# Side-chain requirements for a nanobody against the ferric uptake regulation protein

The target was the ferric uptake regulation protein, a bacterial regulator of iron homeostasis.

Target sequence: MKSSAELLKEHQLKVTPQRLKIIKMLEEYGHLNVDELYNEMLKEFPSVSLATIYKNINQMIDSGIIQEVKLPQTKSVYELIKEPHLHMICNICLNVEDIIIGTDKIIEEAEKLSGYKIEDSFMTLRGICPSCQNQS

Starting nanobody: QVQLVETGGGLVQAGGSLRLSCAASGNDSDIYLMGWFRQAPGKQRELVAAIGSSMRTYYADSVKGRFTISRDNTKGSVYLQMNSLKPEDTAVYYCAADDEDNDDDDFGYWGRGTQVTVSS

In silico complex, binder last:
Amino acid sequence: MKSSAELLKEHQLKVTPQRLKIIKMLEEYGHLNVDELYNEMLKEFPSVSLATIYKNINQMIDSGIIQEVKLPQTKSVYELIKEPHLHMICNICLNVEDIIIGTDKIIEEAEKLSGYKIEDSFMTLRGICPSCQNQS
Amino acid sequence: QVQLVETGGGLVQAGGSLRLSCAASGNDSDIYLMGWFRQAPGKQRELVAAIGSSMRTYYADSVKGRFTISRDNTKGSVYLQMNSLKPEDTAVYYCAADDEDNDDDDFGYWGRGTQVTVSS
Repeated sequence: MKSSAELLKEHQLKVTPQRLKIIKMLEEYGHLNVDELYNEMLKEFPSVSLATIYKNINQMIDSGIIQEVKLPQTKSVYELIKEPHLHMICNICLNVEDIIIGTDKIIEEAEKLSGYKIEDSFMTLRGICPSCQNQS
Repeated sequence: QVQLVETGGGLVQAGGSLRLSCAASGNDSDIYLMGWFRQAPGKQRELVAAIGSSMRTYYADSVKGRFTISRDNTKGSVYLQMNSLKPEDTAVYYCAADDEDNDDDDFGYWGRGTQVTVSS
């Protein structure tokens, strides 16, 4: 597995303590919104500003290290770019889970039906998680 | 070298609206991130909203749902539509910009600011 420093260098980003910490937090927690990232960053970098967090997030998204997961009616969360997966969002508790499932056949059928050459995809399913189903 | 000029500030009653504009001039082809900050008397400057060249936006919690940031990349301009204004929104609003090469923790370019006053 590549170190966080090697990942940053591969994506042509300067290795900084803040960027290393952001990668570590996303590795540890999976999905975090900007305020959660900021609060974690303050623990190690007490002088860091929210503006700095937005700047790093935007640069790391544009470089392809992280991506934004838009959620209904709440703040986006961010995650490290990884193998193709789906995001499962519970409509009750709003938890986000990743499911690794092959999407090649869905993409092939979409190209066949639309005539598009599909260059990227982002798939989210919404429903009710097992915990919330059992709260009845 | 980039110069930022804010317009659109003024006095408005609570519940009202204002639209701030910021025009970038000079060598602005590399501007990557633009945003609005505000500073009330006796307080630290805080980020209000930011927008990247890809149109990804960020908002402070205190303004989300009320303020909308937008950007015209062809004009090098950024706008802040401020609706449902409250007295606590009273501050000097600064336009700020940053380019792709700036790795510092702060924005590299700042305007002189425009006063927004919201009366009750």

The site centred on the target helix bearing Ala51, Tyr54, Lys55, Asn58 and Asp62, which presented both nonpolar surface and charged groups. Residues were numbered sequentially along each chain, without an antibody numbering scheme. All structures and outcomes came from a prediction model, and none was measured experimentally. The starting nanobody served as the first lead.

## 1. Positions 56 and 104

Changing arginine 56 to isoleucine and aspartate 104 to phenylalanine was predicted to weaken binding. In CDR2, Arg56 had formed salt bridges with target Asp62 and Glu68, which isoleucine could not supply; in CDR3, Asp104 had bonded to target Lys55 through its backbone. The variant could not be placed reliably.

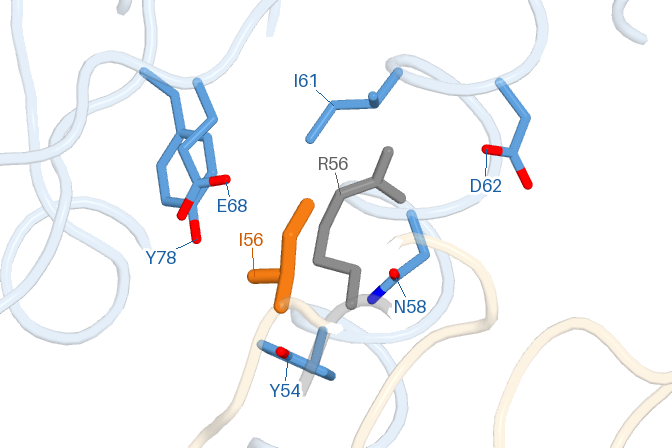
Arginine 56 to isoleucine near target Asn58, Asp62 and Glu68, with the old side chain gray, the new one orange and target residues blue. Here and below, any dashes link polar atoms that lie close in one sampled model; the description keeps to bonds found in a majority of the models.

## 2. Positions 32, 33, 58 and 103

Tyrosine 32 to histidine, leucine 33 to alanine, tyrosine 58 to leucine and aspartate 103 to leucine together ranked worse. The original residues had hydrogen-bonded to target Asn58 and Asp62, rested against Lys55, packed on Tyr54 and paired with Arg19, respectively. Smaller or uncharged replacements plausibly weakened these contacts, although the pose was too uncertain to tell.

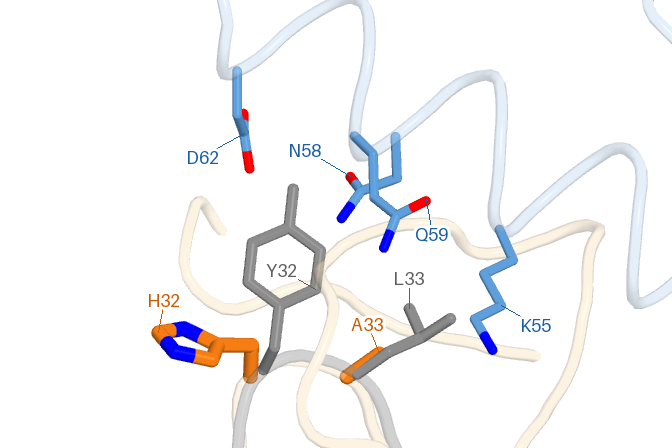
Tyrosine 32 to histidine and leucine 33 to alanine, overlaid on the earlier pose near target Lys55, Asn58 and Asp62.

## 3. Position 104

Aspartate 104 to glutamate was predicted to be neutral and was not retained. The hydrogen bond to target Lys55 persisted, as expected of a backbone contact.

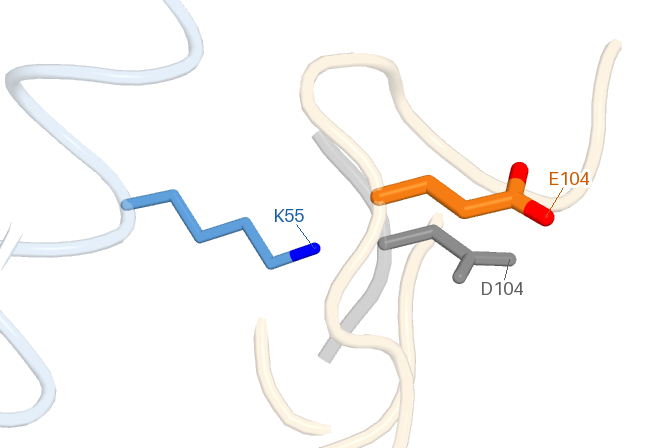
Aspartate 104 to glutamate beside target Lys55.

## 4. Positions 32 and 56

With tyrosine 32 to phenylalanine and arginine 56 to leucine, the predicted effect was negative. Both original side chains had engaged target Asn58 and Asp62. Without the hydroxyl and guanidinium, this polar patch probably lacked partners, and no dependable pose emerged.

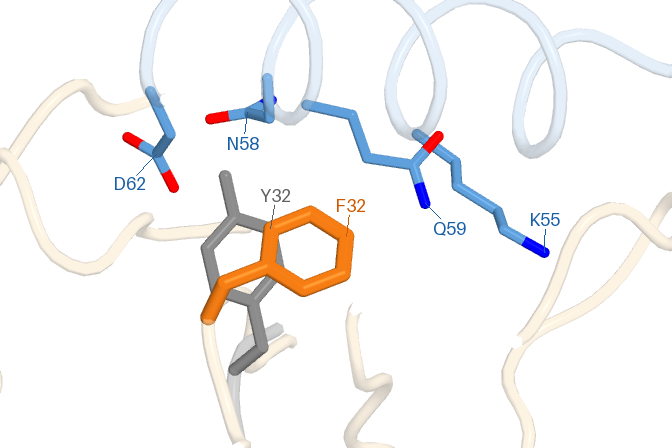
Tyrosine 32 to phenylalanine near target Asn58, Gln59 and Asp62.

## 5. Positions 56 and 98

Arginine 56 to leucine with aspartate 98 to glutamate was predicted to be deleterious. Glutamate preserved the charge with which CDR3 Asp98 had paired with target Lys55, making the lost arginine the likelier cause. The binding geometry remained unresolved.

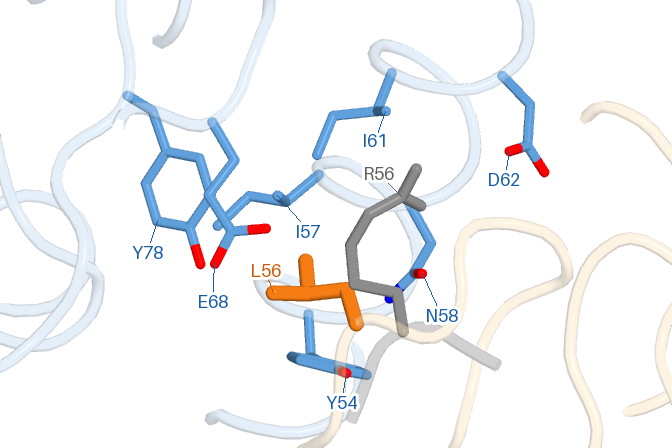
Arginine 56 to leucine near target Ile61, Asp62 and Glu68.

## 6. Positions 58 and 103–105

The variant combining tyrosine 58 to valine, aspartate 103 to phenylalanine, aspartate 104 to glycine and aspartate 105 to threonine ranked worse. It removed the ring lying against target Tyr54 and the acidic stretch that had met Arg19, Lys55, Gln18 and Thr52. Its placement was uncertain, and no single edit could be blamed.

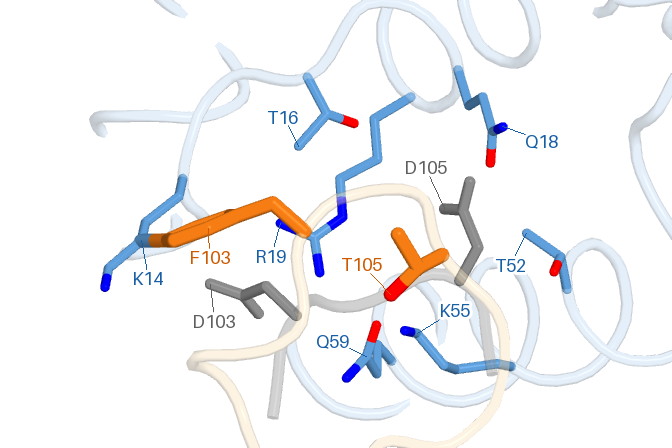
Aspartate 103 to phenylalanine and aspartate 105 to threonine near target Gln18, Arg19 and Thr52.

## 7. Position 102

Asparagine 102 to glutamate left the ranking essentially unchanged. This CDR3 residue exchanged a backbone bond to target Lys55 for contacts with Leu13 and Lys14 and a salt bridge with Arg19. Gains and losses may have cancelled, and the current lead stayed.

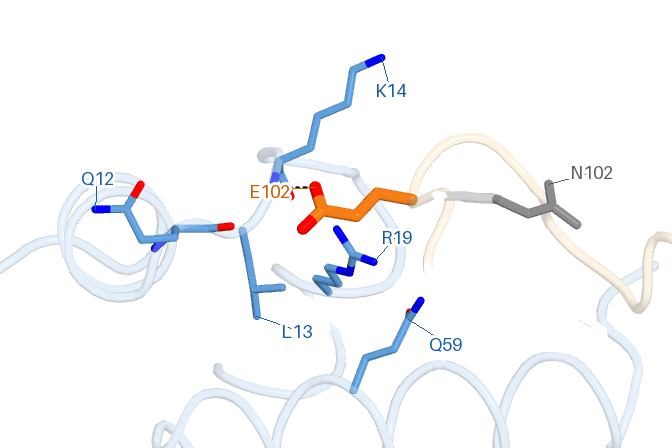
Asparagine 102 to glutamate near target Leu13, Lys14 and Arg19, with the old binder overlaid on the new pose.

## 8. Position 54

Serine 54 to arginine was predicted to bind more tightly and became the current lead. The CDR2 serine had only grazed target Asp62, whereas the longer, positive arginine formed a salt bridge with it, the likely source of the gain. Binder Phe107 also came to rest against target Lys55.

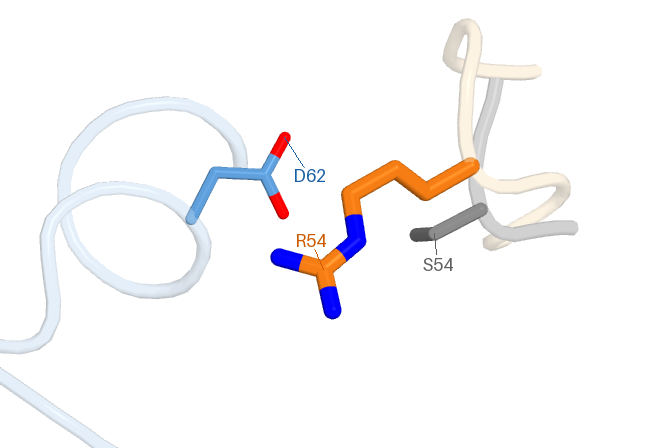
Serine 54 to arginine beside target Asp62.

## 9. Positions 32, 54, 56 and 105

Tyrosine 32 to alanine, arginine 54 to tyrosine, arginine 56 to tyrosine and aspartate 105 to glutamate together ranked far worse. The first three edits replaced the side chains bonded to target Asp62, and the last lengthened the partner of Gln18. An unpaired Asp62 may explain why no stable arrangement was found.

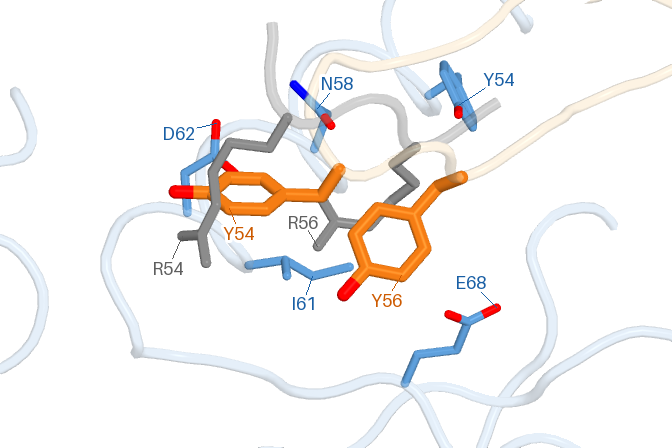
Arginine 54 to tyrosine and arginine 56 to tyrosine near target Asn58 and Asp62.

## 10. Positions 104–107

Aspartate 104 to glycine, aspartate 105 to tyrosine, aspartate 106 to threonine and phenylalanine 107 to leucine were jointly predicted to be beneficial, and all entered the current lead. Asp105 had bonded to target Gln18 and Thr52; Tyr105 spread across Gln18, Phe45, Ser47 and Val48 while its backbone bonded to Ser49 and Thr52. Gly104 turned its backbone bond from target Lys55 to Gln18, Thr106 gave up a Lys55 bond and made little contact, and Leu107 shifted from Lys55 to Ala51. Aromatic cover for a partly nonpolar target loop was an attractive explanation, but no edit was isolated.

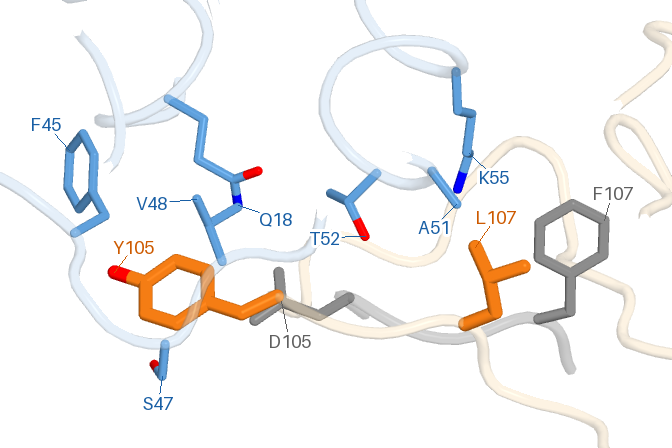
Aspartate 105 to tyrosine and phenylalanine 107 to leucine near target Gln18, Phe45, Val48 and Ala51.

## 11. Positions 33 and 56

Leucine 33 to tryptophan with arginine 56 to glycine was predicted to bind much more weakly. CDR1 Leu33 had fitted against target Ala51, Tyr54 and Lys55, where tryptophan may have been too bulky, while glycine offered no side chain to Asn58, Ile61 or Asp62. The modelled complex was unreliable.

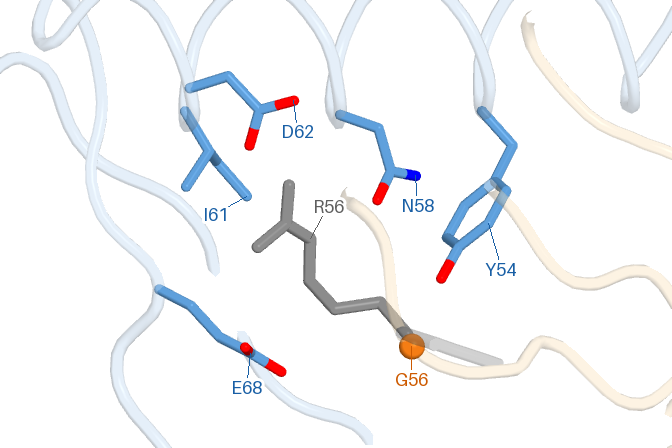
Arginine 56 to glycine, overlaid on the earlier pose near target Asn58, Ile61 and Asp62.

## 12. Positions 102 and 103

For asparagine 102 to aspartate with aspartate 103 to serine, the predicted effect was strongly negative. Asp103 had by now formed a salt bridge with target Lys14, but serine made no lasting contact, and Asp102 merely brushed Lys55. Binder Tyr58 also lost a hydrogen bond to target Asp35. Because an acid at 102 had been tolerated earlier, the loss of Asp103 seemed the likelier cause.

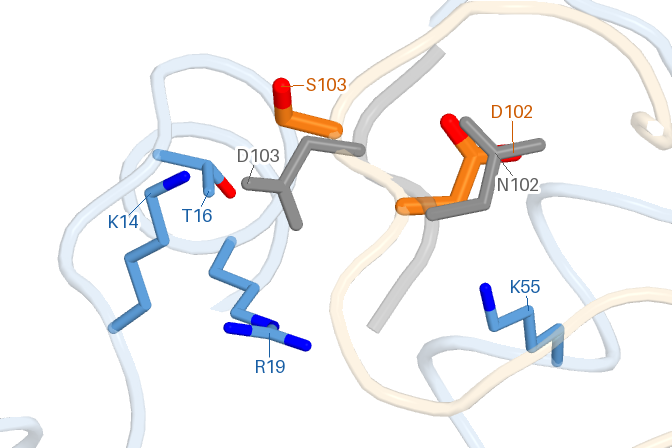
Asparagine 102 to aspartate and aspartate 103 to serine near target Lys14 and Lys55.

## 13. Positions 55 and 56

Methionine 55 to glutamine plus arginine 56 to tyrosine made the nanobody much less likely to bind, by the model, and left its position undefined. Met55 had made no consistent target contact, so suspicion fell on the tyrosine, which lacked the charge to pair with target Asp62.

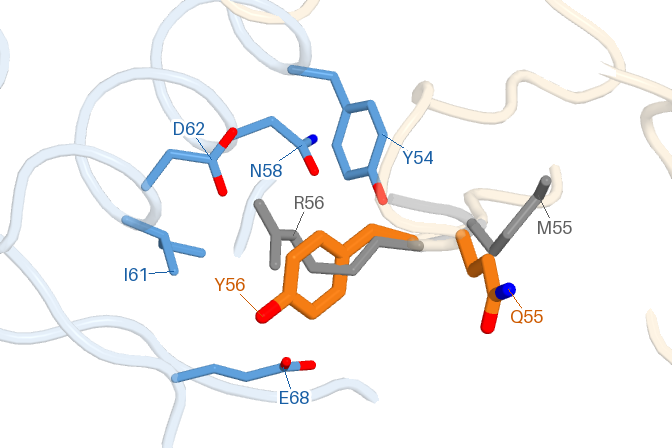
Methionine 55 to glutamine and arginine 56 to tyrosine, overlaid on the earlier pose near target Asn58 and Asp62.

## 14. Positions 50, 54, 56 and 58

Alanine 50 to methionine, arginine 54 to histidine, arginine 56 to methionine and tyrosine 58 to asparagine together ranked far worse. These CDR2 edits removed both salt bridges to target Asp62 and altered the residues at 50 and 58 that had packed on target Tyr54. With no trustworthy pose, their effects were inseparable.

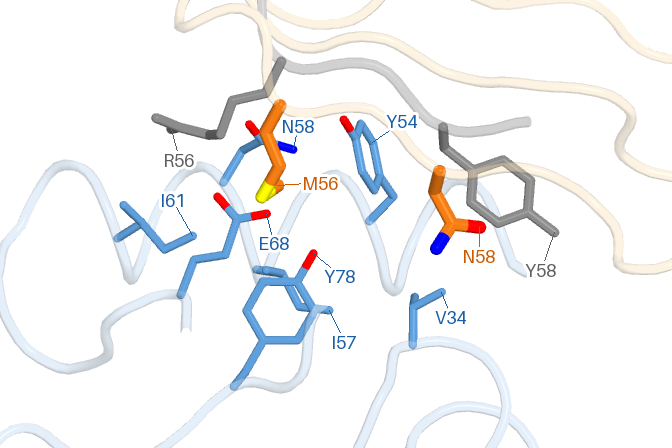
Arginine 56 to methionine and tyrosine 58 to asparagine near target Val34, Tyr54 and Ile61.

## 15. Positions 33, 58, 102 and 106

Leucine 33 to glutamine, tyrosine 58 to aspartate, asparagine 102 to glycine and threonine 106 to valine were collectively predicted to be strongly deleterious. Asn102 had contributed a backbone bond and Thr106 very little, whereas Leu33 and Tyr58 had both packed on target Tyr54. Polar replacements probably suited that surface poorly, though no clear pose confirmed this.

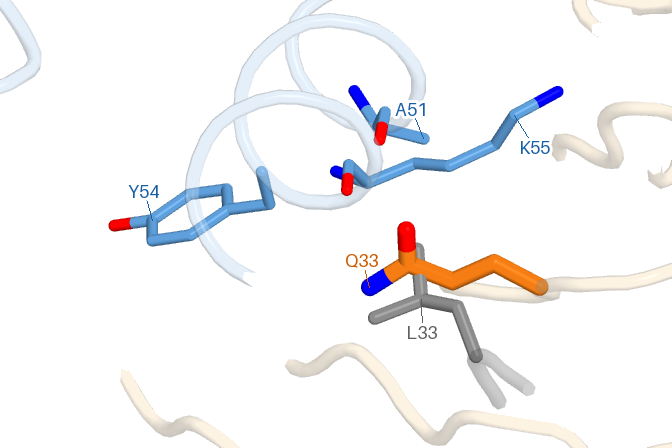
Leucine 33 to glutamine near target Ala51, Tyr54 and Lys55.

## 16. Position 58

Tyrosine 58 to serine was predicted to bind far more weakly, with no well-defined complex. The tyrosine had covered target Val34, Leu50 and Tyr54 and hydrogen-bonded to Asp35. Serine kept a hydroxyl but lacked the ring's reach and surface, so this single edit suggested that the ring was important.

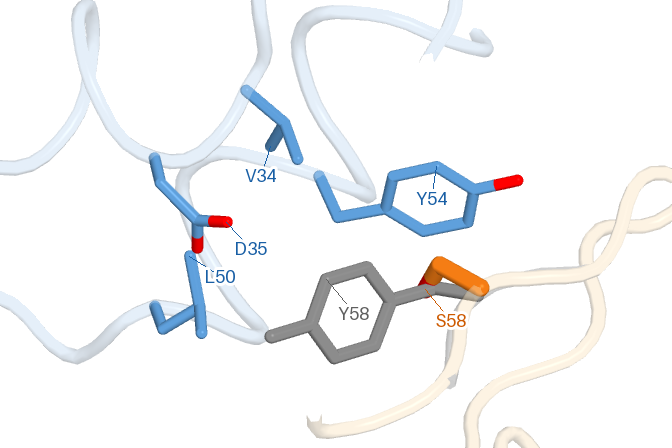
Tyrosine 58 to serine, overlaid on the earlier pose near target Val34, Asp35, Leu50 and Tyr54.

## 17. Positions 32 and 58

Tyrosine 32 to phenylalanine with tyrosine 58 to arginine ranked far worse. Phenylalanine lacked the hydroxyl for bonding to target Asp62. Arginine might have paired with target Asp35 but was presumably a poor substitute for a ring against Val34 and Leu50. The model settled on no convincing pose.

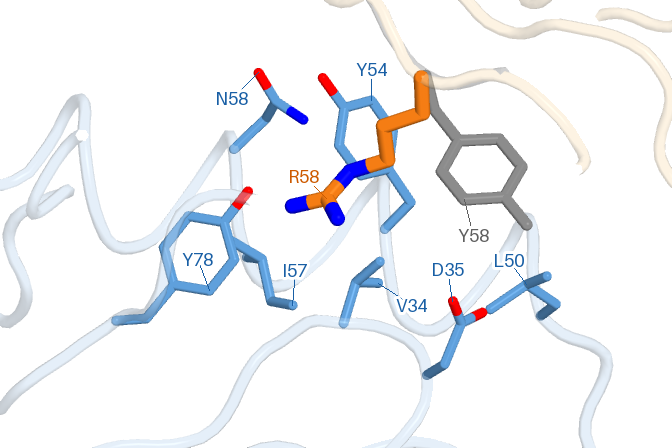
Tyrosine 58 to arginine, overlaid on the earlier pose near target Val34, Asp35 and Tyr54.

## 18. Positions 52 and 108

Glycine 52 to serine with glycine 108 to alanine had a positive predicted effect, and both edits were kept. In CDR2, Ser52 packed against target Asn58, where glycine had made no persistent contact. Position 108 in CDR3 lacked steady contact before and after. Filling a small gap or stiffening the loops could each have contributed.

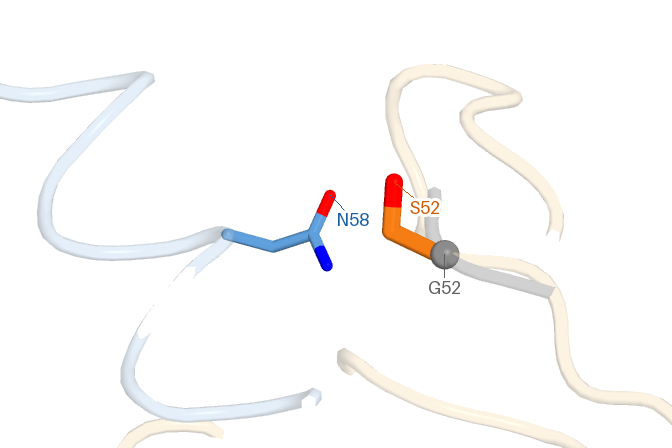
Glycine 52 to serine beside target Asn58.

## What the predictions favored

The best design combined the edits of variants 8, 10 and 18. It ranked far better than the start and had a confidently predicted interface.

Final nanobody: QVQLVETGGGLVQAGGSLRLSCAASGNDSDIYLMGWFRQAPGKQRELVAAISSRMRTYYADSVKGRFTISRDNTKGSVYLQMNSLKPEDTAVYYCAADDEDNDGYTLAYWGRGTQVTVSS

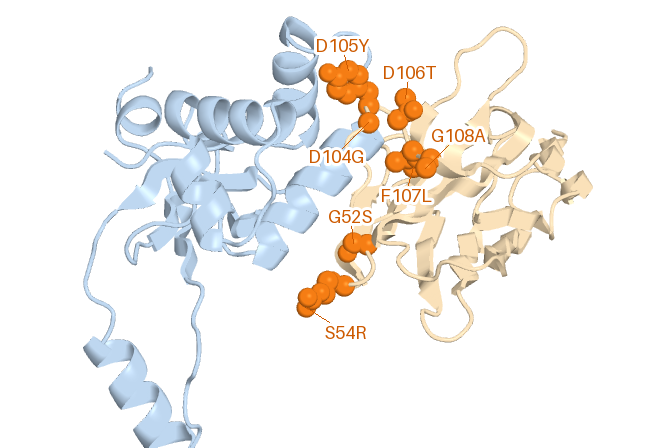
The final complex, with the target pale blue, the binder pale orange and side chains that differ from the start as orange spheres.

Around target Asn58 and Asp62, the predictions favored the hydroxyl of binder Tyr32, the charge of Arg56 and a small Ser52. Arginine at 54 helped when introduced alone, although its salt bridge was not among the final contacts. Over target Val34, Leu50, Ala51 and Tyr54, they favored the ring of binder Tyr58 alongside aliphatic Leu33 and Leu107. In CDR3, they favored Asp98 and Asp103 opposite target Lys55 and Lys14, and Gly104 followed by an aromatic Tyr105 reaching the target's Phe45 loop.

The predictions argued most directly against shrinking binder Tyr58. They also disfavored replacing Arg56, Tyr32, Leu33 or Asp103, although these residues were only ever changed in combination with others.